# Substitutions in a minibinder against a diguanylate cyclase

The surface that the binder covered on its target, a diguanylate cyclase from the PVC group of bacteria, was mostly helical. It ran from a leucine-rich stretch, across a middle of aromatic and acidic side chains, to an arginine-bearing edge and neighboring loops.

Target sequence: MSDIPTSLPLWLALLSLSEQATRDWLTGLHNRRYFEETLADHIAAANRYDRKLSLVLFDIDHFKQINDRNGHEAGDSALKHFGKILQATTRAADIVCRYGGDEFAVILPETGRENAERFAQRVIAKQKYPTVTTGIAALPSANLVAAADADLMLRKRESRRSPSQ

Starting binder, 69 residues: MSLIEELKEAVKILEKIEKKLKESYDILDEFRYFFGSSEDTDDLYYKILKELGILKILIKVLKEYIKNN

Predicted complex (target, then binder):
Amino acid sequence: MSDIPTSLPLWLALLSLSEQATRDWLTGLHNRRYFEETLADHIAAANRYDRKLSLVLFDIDHFKQINDRNGHEAGDSALKHFGKILQATTRAADIVCRYGGDEFAVILPETGRENAERFAQRVIAKQKYPTVTTGIAALPSANLVAAADADLMLRKRESRRSPSQ
Amino acid sequence: MSLIEELKEAVKILEKIEKKLKESYDILDEFRYFFGSSEDTDDLYYKILKELGILKILIKVLKEYIKNN
Repeated sequence: MSDIPTSLPLWLALLSLSEQATRDWLTGLHNRRYFEETLADHIAAANRYDRKLSLVLFDIDHFKQINDRNGHEAGDSALKHFGKILQATTRAADIVCRYGGDEFAVILPETGRENAERFAQRVIAKQKYPTVTTGIAALPSANLVAAADADLMLRKRESRRSPSQ
Repeated sequence: MSLIEELKEAVKILEKIEKKLKESYDILDEFRYFFGSSEDTDDLYYKILKELGILKILIKVLKEYIKNN
């Protein structure tokens, strides 16, 4: 983002800059910067009239092993594929972001914990390989991201203890 | 006008747009609260909220670019 082309109309340059600043180039999803900004606005909006809001975090299982065994193009393909699954499973109002290297976040407006669990199960059912682990939190919560991350870590720990079924 | 001067004017306009978008989504949310939700009003409300997030980031990035040049 170091150069803004002077040969384009200003509004075209601003549109290009907004895409670069808010999107992940590999998956086309929104990026972490956009996630952090818009989550604050969604929480404020939900709290105004006590509306439901949930957050689901996803982590691709064994992602390092995919890269190590099959190379980085295989990891990139896994990221793109999961991004497409998330986009196909979400509504227009939902916010889908790549949050980290192999981590994804979905903001679900108007959605309580139970319906967020159902959403997560739909994603898991579509994403056969590689599998994903989820962490879910809903308002009210003092820190929605921390709560969803704690749930994710709990589910990762339980998965190691009970690998079947 | 230089590129930096153009960007400073763009930021002023974008900040004005941001204020109007905030006002609009507040009004639409009040409408939804008192008169009930519909698919069309929810779609518009969440679309405004999405665009507000994009605009806020664009303004921040432009301000940083201006500061550094």

All structures and changes in binding described here were computed rather than measured.

The binder's second helix initially supplied most of the interface. Its Leu58, Val61 and Leu62 lay against the target's leucine-rich stretch, Ile54 and Ile57 met target Thr22 and Tyr34, and Lys56 and Lys60 paired with the acidic middle. From the first helix, Asp26 and Asp29 formed salt bridges at the arginine edge. Each mutant was made from, and compared with, the best design so far, called the template.

## Ala10Phe and Leu58Phe

Together, Ala10Phe and Leu58Phe reduced predicted binding. Both rings settled against target Leu14, with Phe58 retaining the leucine's contacts to target Leu17 and Ser18. Binder Leu62 lost its hold on Leu14 and Leu17, suggesting that the added bulk displaced existing packing.

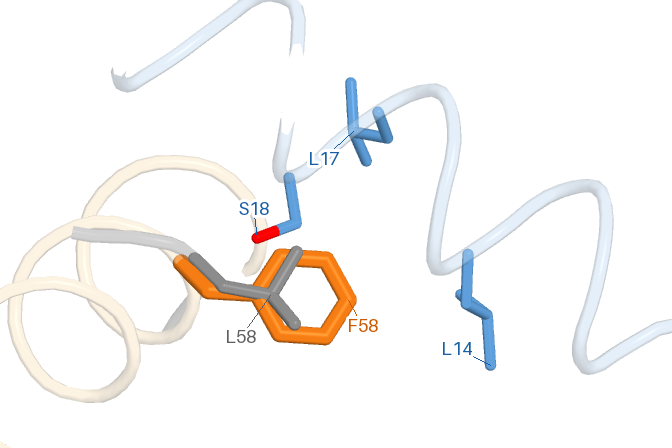
Leu58Phe beside target Leu14, Leu17 and Ser18, with the old side chain gray, the new one orange and target residues blue. Dashes in these pictures mark polar contacts in a single prediction; the description keeps to bonds found in a majority of the models.

## Tyr33His and Gly53Pro

Tyr33His with Gly53Pro improved predicted binding, and this mutant became the template. His33 lay against target Tyr49 as the tyrosine had. In the second helix, Gly53 had only grazed the target, whereas proline rested on its Tyr34, Glu37 and Thr38. Filling that space may have outweighed contacts lost by binder Tyr46 and Lys50, although neither substitution was tested alone.

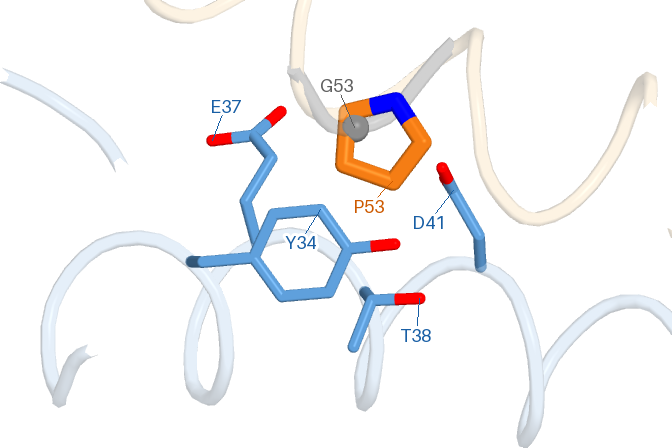
Gly53Pro with target Tyr34, Glu37, Thr38 and Asp41.

## Asp29Val and Leu49Thr

With Asp29Val and Leu49Thr, predicted binding was reduced. Valine stayed against target Tyr49 but surrendered the salt bridges to Arg48 and Arg51. The smaller, more polar Thr49 still touched target His42, while binder Tyr46 lost contact with target Pro109 and Glu110. Lost charge pairing, poorer packing or both could have been responsible.

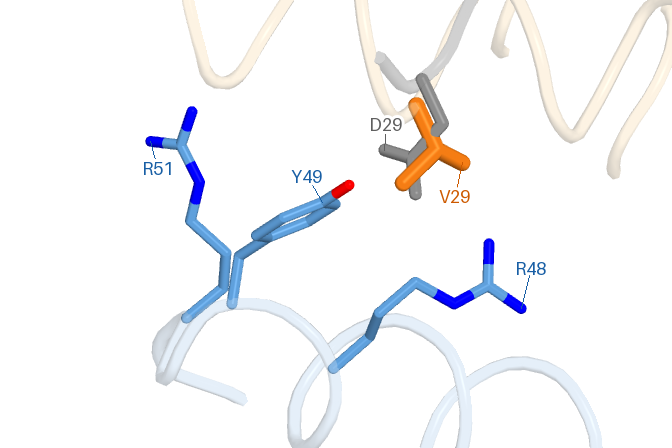
Asp29Val with target Arg48, Tyr49 and Arg51.

## Pro53Ala and Lys56Arg

Pro53Ala and Lys56Arg left predicted binding essentially unchanged, so the template stood. Alanine reached the same target residues as proline, and arginine reproduced lysine's contact with target Glu37 and salt bridge to Asp41. A compact side chain at 53 and a positive one at 56 seemed sufficient.

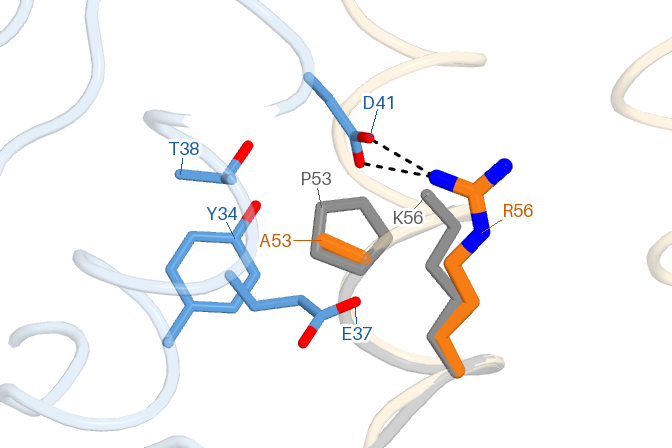
Pro53Ala and Lys56Arg with target Tyr34, Glu37, Thr38 and Asp41.

## Lys19Asp and Tyr46Phe

The pairing of Lys19Asp and Tyr46Phe improved predicted binding, and both were carried forward. Position 19, in the first helix, had no lasting target contact in either form. Lacking the hydroxyl, Phe46 lost the hydrogen bond to target Glu110 but stayed against Ala93 and Pro109, and binder Lys50 regained a hydrogen bond to the backbone of target Asp94. A plain ring may suit those nonpolar loop residues, though an indirect effect of Asp19 remained possible.

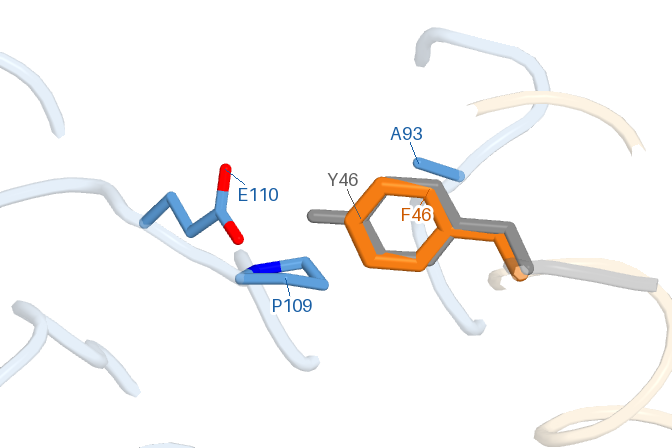
Tyr46Phe with target Ala93, Pro109 and Glu110.

## Asp29Glu and Leu58Tyr

When Asp29Glu accompanied Leu58Tyr, predicted binding was greatly reduced. The longer glutamate kept the salt bridge to target Arg48 but lost Arg51, as did binder Tyr45, which had hydrogen-bonded to it. Tyr58 reached target Trp11, Leu14 and Leu15, while both it and binder Val61 left target Leu17. As with Phe58, a large ring may have disturbed the fit along the leucine-rich stretch.

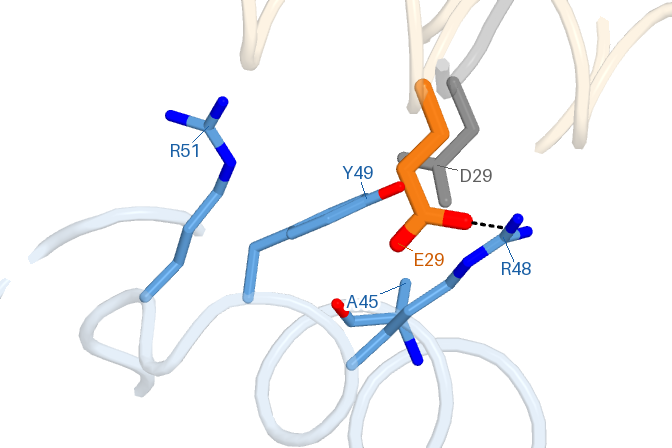
Asp29Glu with target Ala45, Arg48, Tyr49 and Arg51.

## Glu6Gln and Lys56Arg

Glu6Gln plus Lys56Arg made little difference to predicted binding and was not kept. Near the binder's amino terminus, position 6 traded packing against target Pro5 for a glancing contact with Leu10. Arg56 formed salt bridges to both target Glu37 and Asp41, where lysine had bridged only to Asp41, without evident benefit.

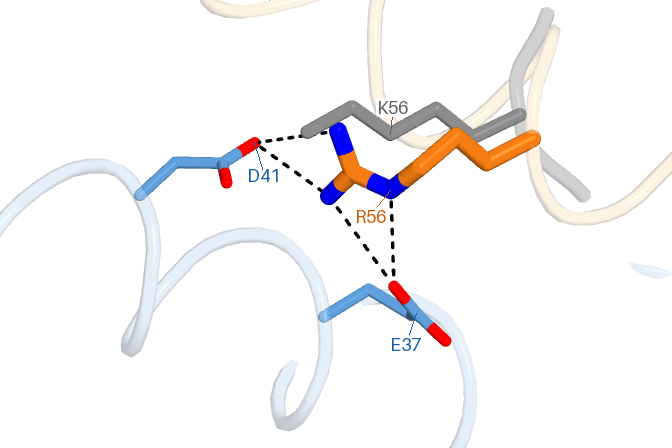
Lys56Arg with target Glu37 and Asp41.

## Tyr25Phe and Asp29Met

After Tyr25Phe and Asp29Met, predicted binding was about the same, and the template was retained. Phe25 made firmer contact with target Ala45. Met29 gave up aspartate's salt bridges but lay along target Ala45, Arg48 and Tyr49. Those bridges were thus dispensable here, perhaps because new nonpolar packing compensated in a way the shorter Val29 had not.

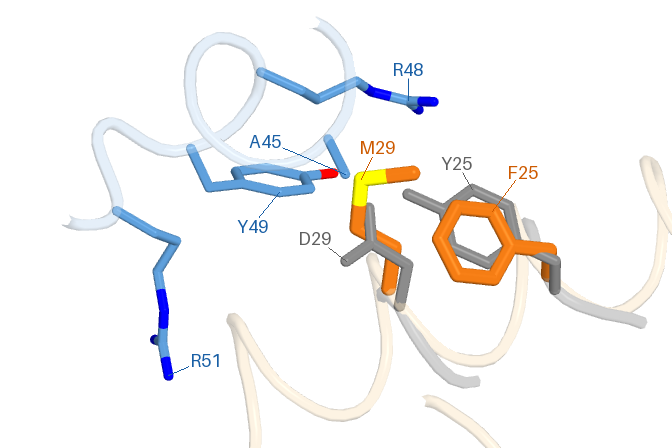
Asp29Met and Tyr25Phe with target Ala45, Arg48, Tyr49 and Arg51.

## Glu30Lys and Val61Ile

Glu30Lys and Val61Ile improved predicted binding, giving a new template. Glu30 had only brushed target Tyr49, whereas Lys30 lay against Arg48 despite their like charges. Val61 had rested on target Leu17, but Ile61 merely skimmed Leu17 and Ala21. These contacts did not explain the gain.

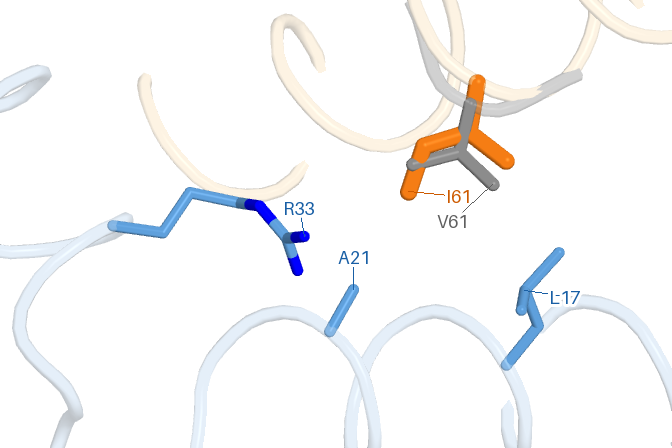
Val61Ile with target Leu17, Ala21 and Arg33.

## Ile54Lys and Lys56Arg

Combining Ile54Lys with Lys56Arg left predicted binding roughly unchanged, and neither was adopted. Lys54 preserved the packing against target Thr22 and Tyr34, presumably through its hydrocarbon stem, and added a salt bridge to Glu19. Arg56 paired with target Glu37 as well as Asp41, but binder Lys50 lost its bond to target Asp94. Surface salt bridges often yield little, since charged groups must shed water to form them.

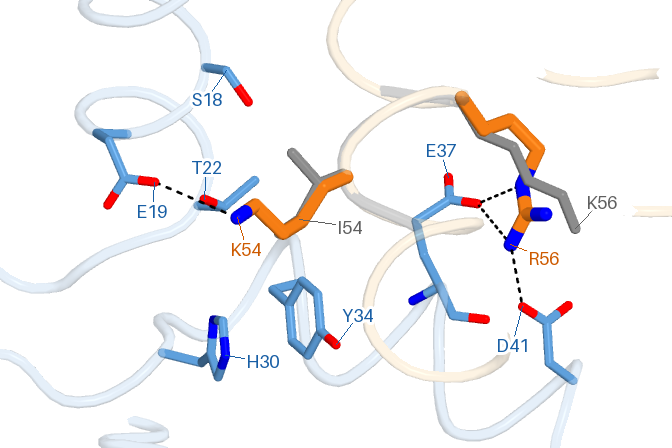
Ile54Lys and Lys56Arg with target residues including Glu19, Thr22, Tyr34, Glu37 and Asp41.

## Lys50Ser and Lys60Glu

Lys50Ser with Lys60Glu produced no clear change in predicted binding and was set aside. Serine kept the backbone hydrogen bond to target Tyr34 but no longer reached Ala92, Asp94 or Ile95. Reversing the charge at 60 exchanged a salt bridge with target Glu37 for one with Arg33, while binder Lys56 switched from target Asp41 to Glu37. This mixed-charge surface apparently offered alternative partners.

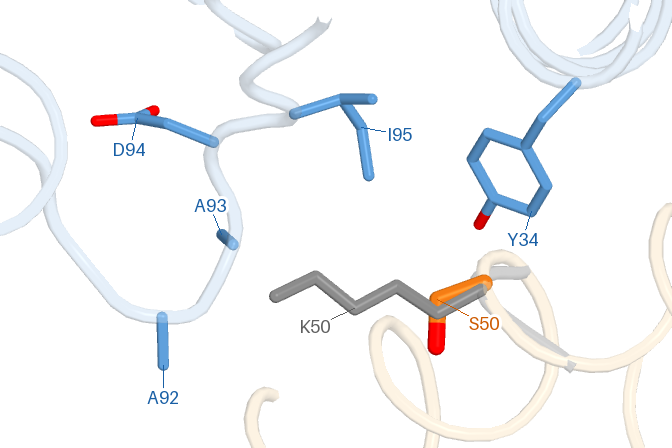
Lys50Ser with target Tyr34, Ala92, Ala93, Asp94 and Ile95.

## Phe34Tyr and Thr41Ile

For Phe34Tyr and Thr41Ile, predicted binding was effectively unchanged, and the template stayed. Either ring at binder position 34 scarcely reached target Tyr49, and position 41 made no consistent contact before or after. Both probably lay too far toward the periphery to matter.

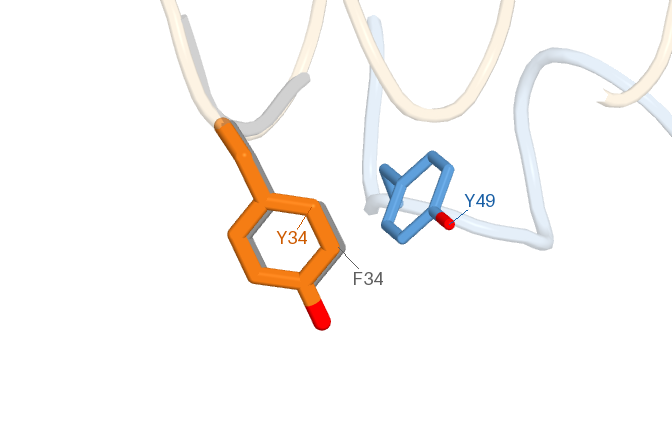
Phe34Tyr with target Tyr49.

## Lys30Phe and Pro53Lys

Lys30Phe and Pro53Lys sharply reduced predicted binding. Phe30 lost the contact with target Arg48 and only grazed Tyr49. Lys53 kept proline's packing partners and formed salt bridges to target Glu37 and Asp41, but binder Lys56 lost its contacts with both. A long, charged side chain may have crowded a site suited to proline or alanine, although the change at 30 could also have contributed.

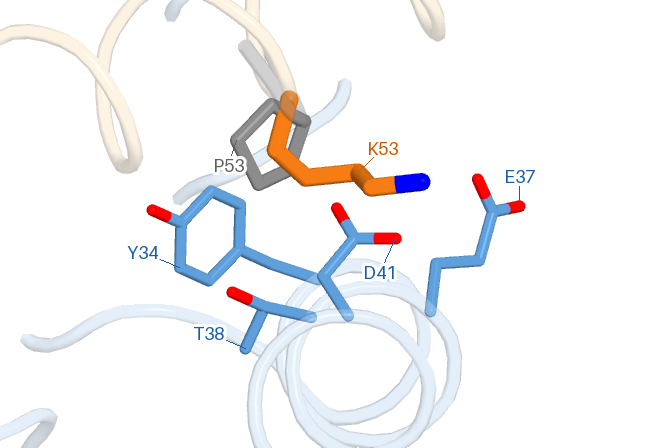
Pro53Lys with target Tyr34, Glu37, Thr38 and Asp41.

## His33Ile and Ile54His

The mutant carrying His33Ile and Ile54His had reduced predicted binding. Ile33 still met target Tyr49. His54 stayed against target Thr22 and Tyr34 and added hydrogen bonds to Thr22 and His30, while binder Tyr45 lost its bond to target Arg51. A rigid polar ring may fit position 54 less well than isoleucine or flexible lysine, or position 33 may prefer an aromatic residue.

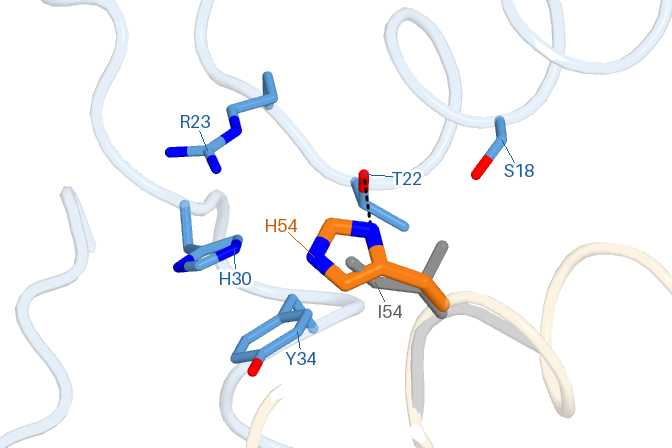
Ile54His with target Ser18, Thr22, Arg23, His30 and Tyr34.

## Glu6Asp and Phe34Leu

Glu6Asp and Phe34Leu left predicted binding much as it was, and neither was retained. Asp6 kept a faint contact with target Leu10 but not Thr6, and Leu34 lost the ring's marginal contact with target Tyr49. Trimming such weakly engaged side chains apparently cost little.

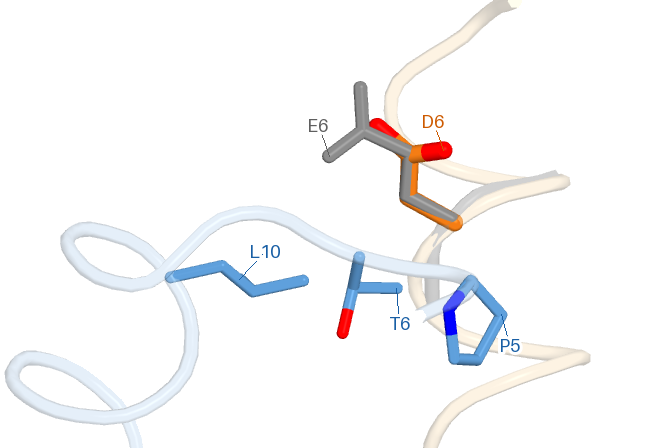
Glu6Asp with target Pro5, Thr6 and Leu10.

## Ala10Ile and Lys56Tyr

With Ala10Ile and Lys56Tyr, predicted binding was severely reduced. The mutant could not be placed reliably on the target, so its contacts were unknown. In the template, Ala10 sat against target Trp11, and Lys56 engaged target Glu37 and Asp41. Crowding at the first site and loss of charge at the second were both plausible causes.

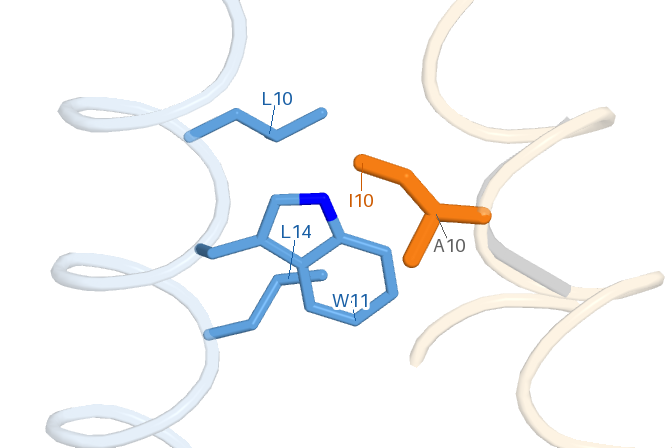
Ala10Ile laid onto the template's pose, with target Leu10, Trp11 and Leu14.

## Leu7Phe and Ile13Val

Leu7Phe and Ile13Val had no appreciable effect on predicted binding and were not carried forward. Phe7 rested on target Leu10, which the leucine had only brushed, and the smaller Val13 maintained contact with target Trp11. These first-helix positions seemed to tolerate nonpolar side chains of different sizes.

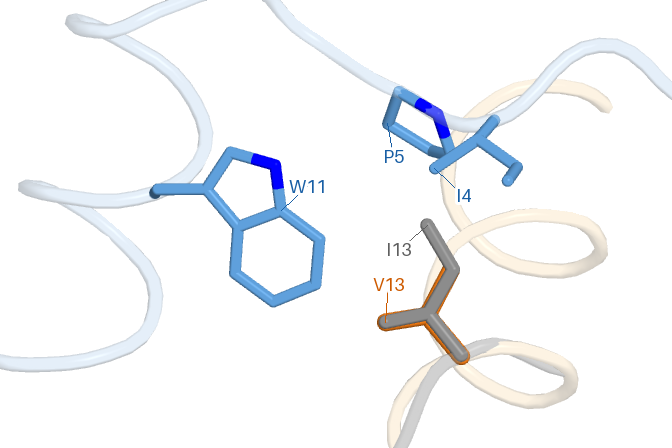
Ile13Val with target Ile4, Pro5 and Trp11.

## The resulting design

The best design overall carried Tyr33His, Gly53Pro, Lys19Asp, Tyr46Phe, Glu30Lys and Val61Ile. Its predicted binding was greatly improved over the start, and its interface was modelled with confidence.

Final sequence: MSLIEELKEAVKILEKIEDKLKESYDILDKFRHFFGSSEDTDDLYFKILKELPILKILIKILKEYIKNN

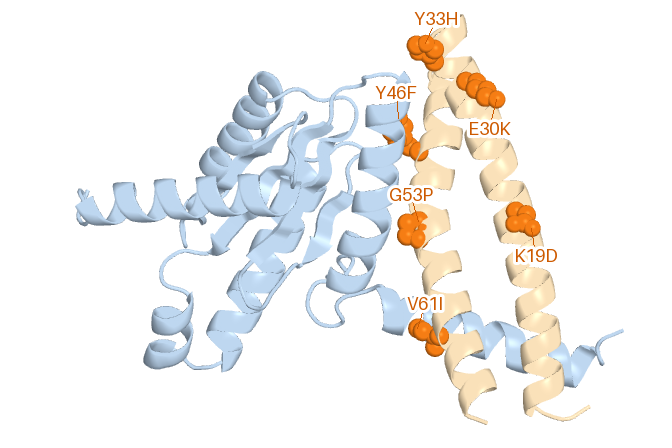
The whole final complex, with the target pale blue, the binder pale orange and side chains that differ from the start as orange spheres.

## What this target wants from a binder

Because substitutions came in pairs, preferences at single positions remained inferences. The predictions favored a second helix with a compact residue at 53, proline or alanine, against target Tyr34, Glu37 and Thr38, and lysine or arginine at 56 facing target Glu37 and Asp41. Around them ran the binder's nonpolar contacts: Phe46 on the target's loops, Leu49 on its His42, Ile54 and Ile57 on its Thr22, and Leu58 and Leu62 on its leucine-rich stretch. Binder positions 50 and 60 accepted other polar residues, and 54 accepted lysine.

On the first helix, the favored design placed Ala10, Ile13 and Leu14 against target Trp11, His33 against target Tyr49, and Asp26 and Asp29 at the arginine edge, where Met29 with Phe25 served about equally well.

The predictions argued against larger residues at binder position 10, aromatic rings at 56 or 58, and lysine at 53, and suggested caution with valine or glutamate at 29 and histidine at 54. They generally favored preserving the fit of neighboring side chains over adding contacts at their expense.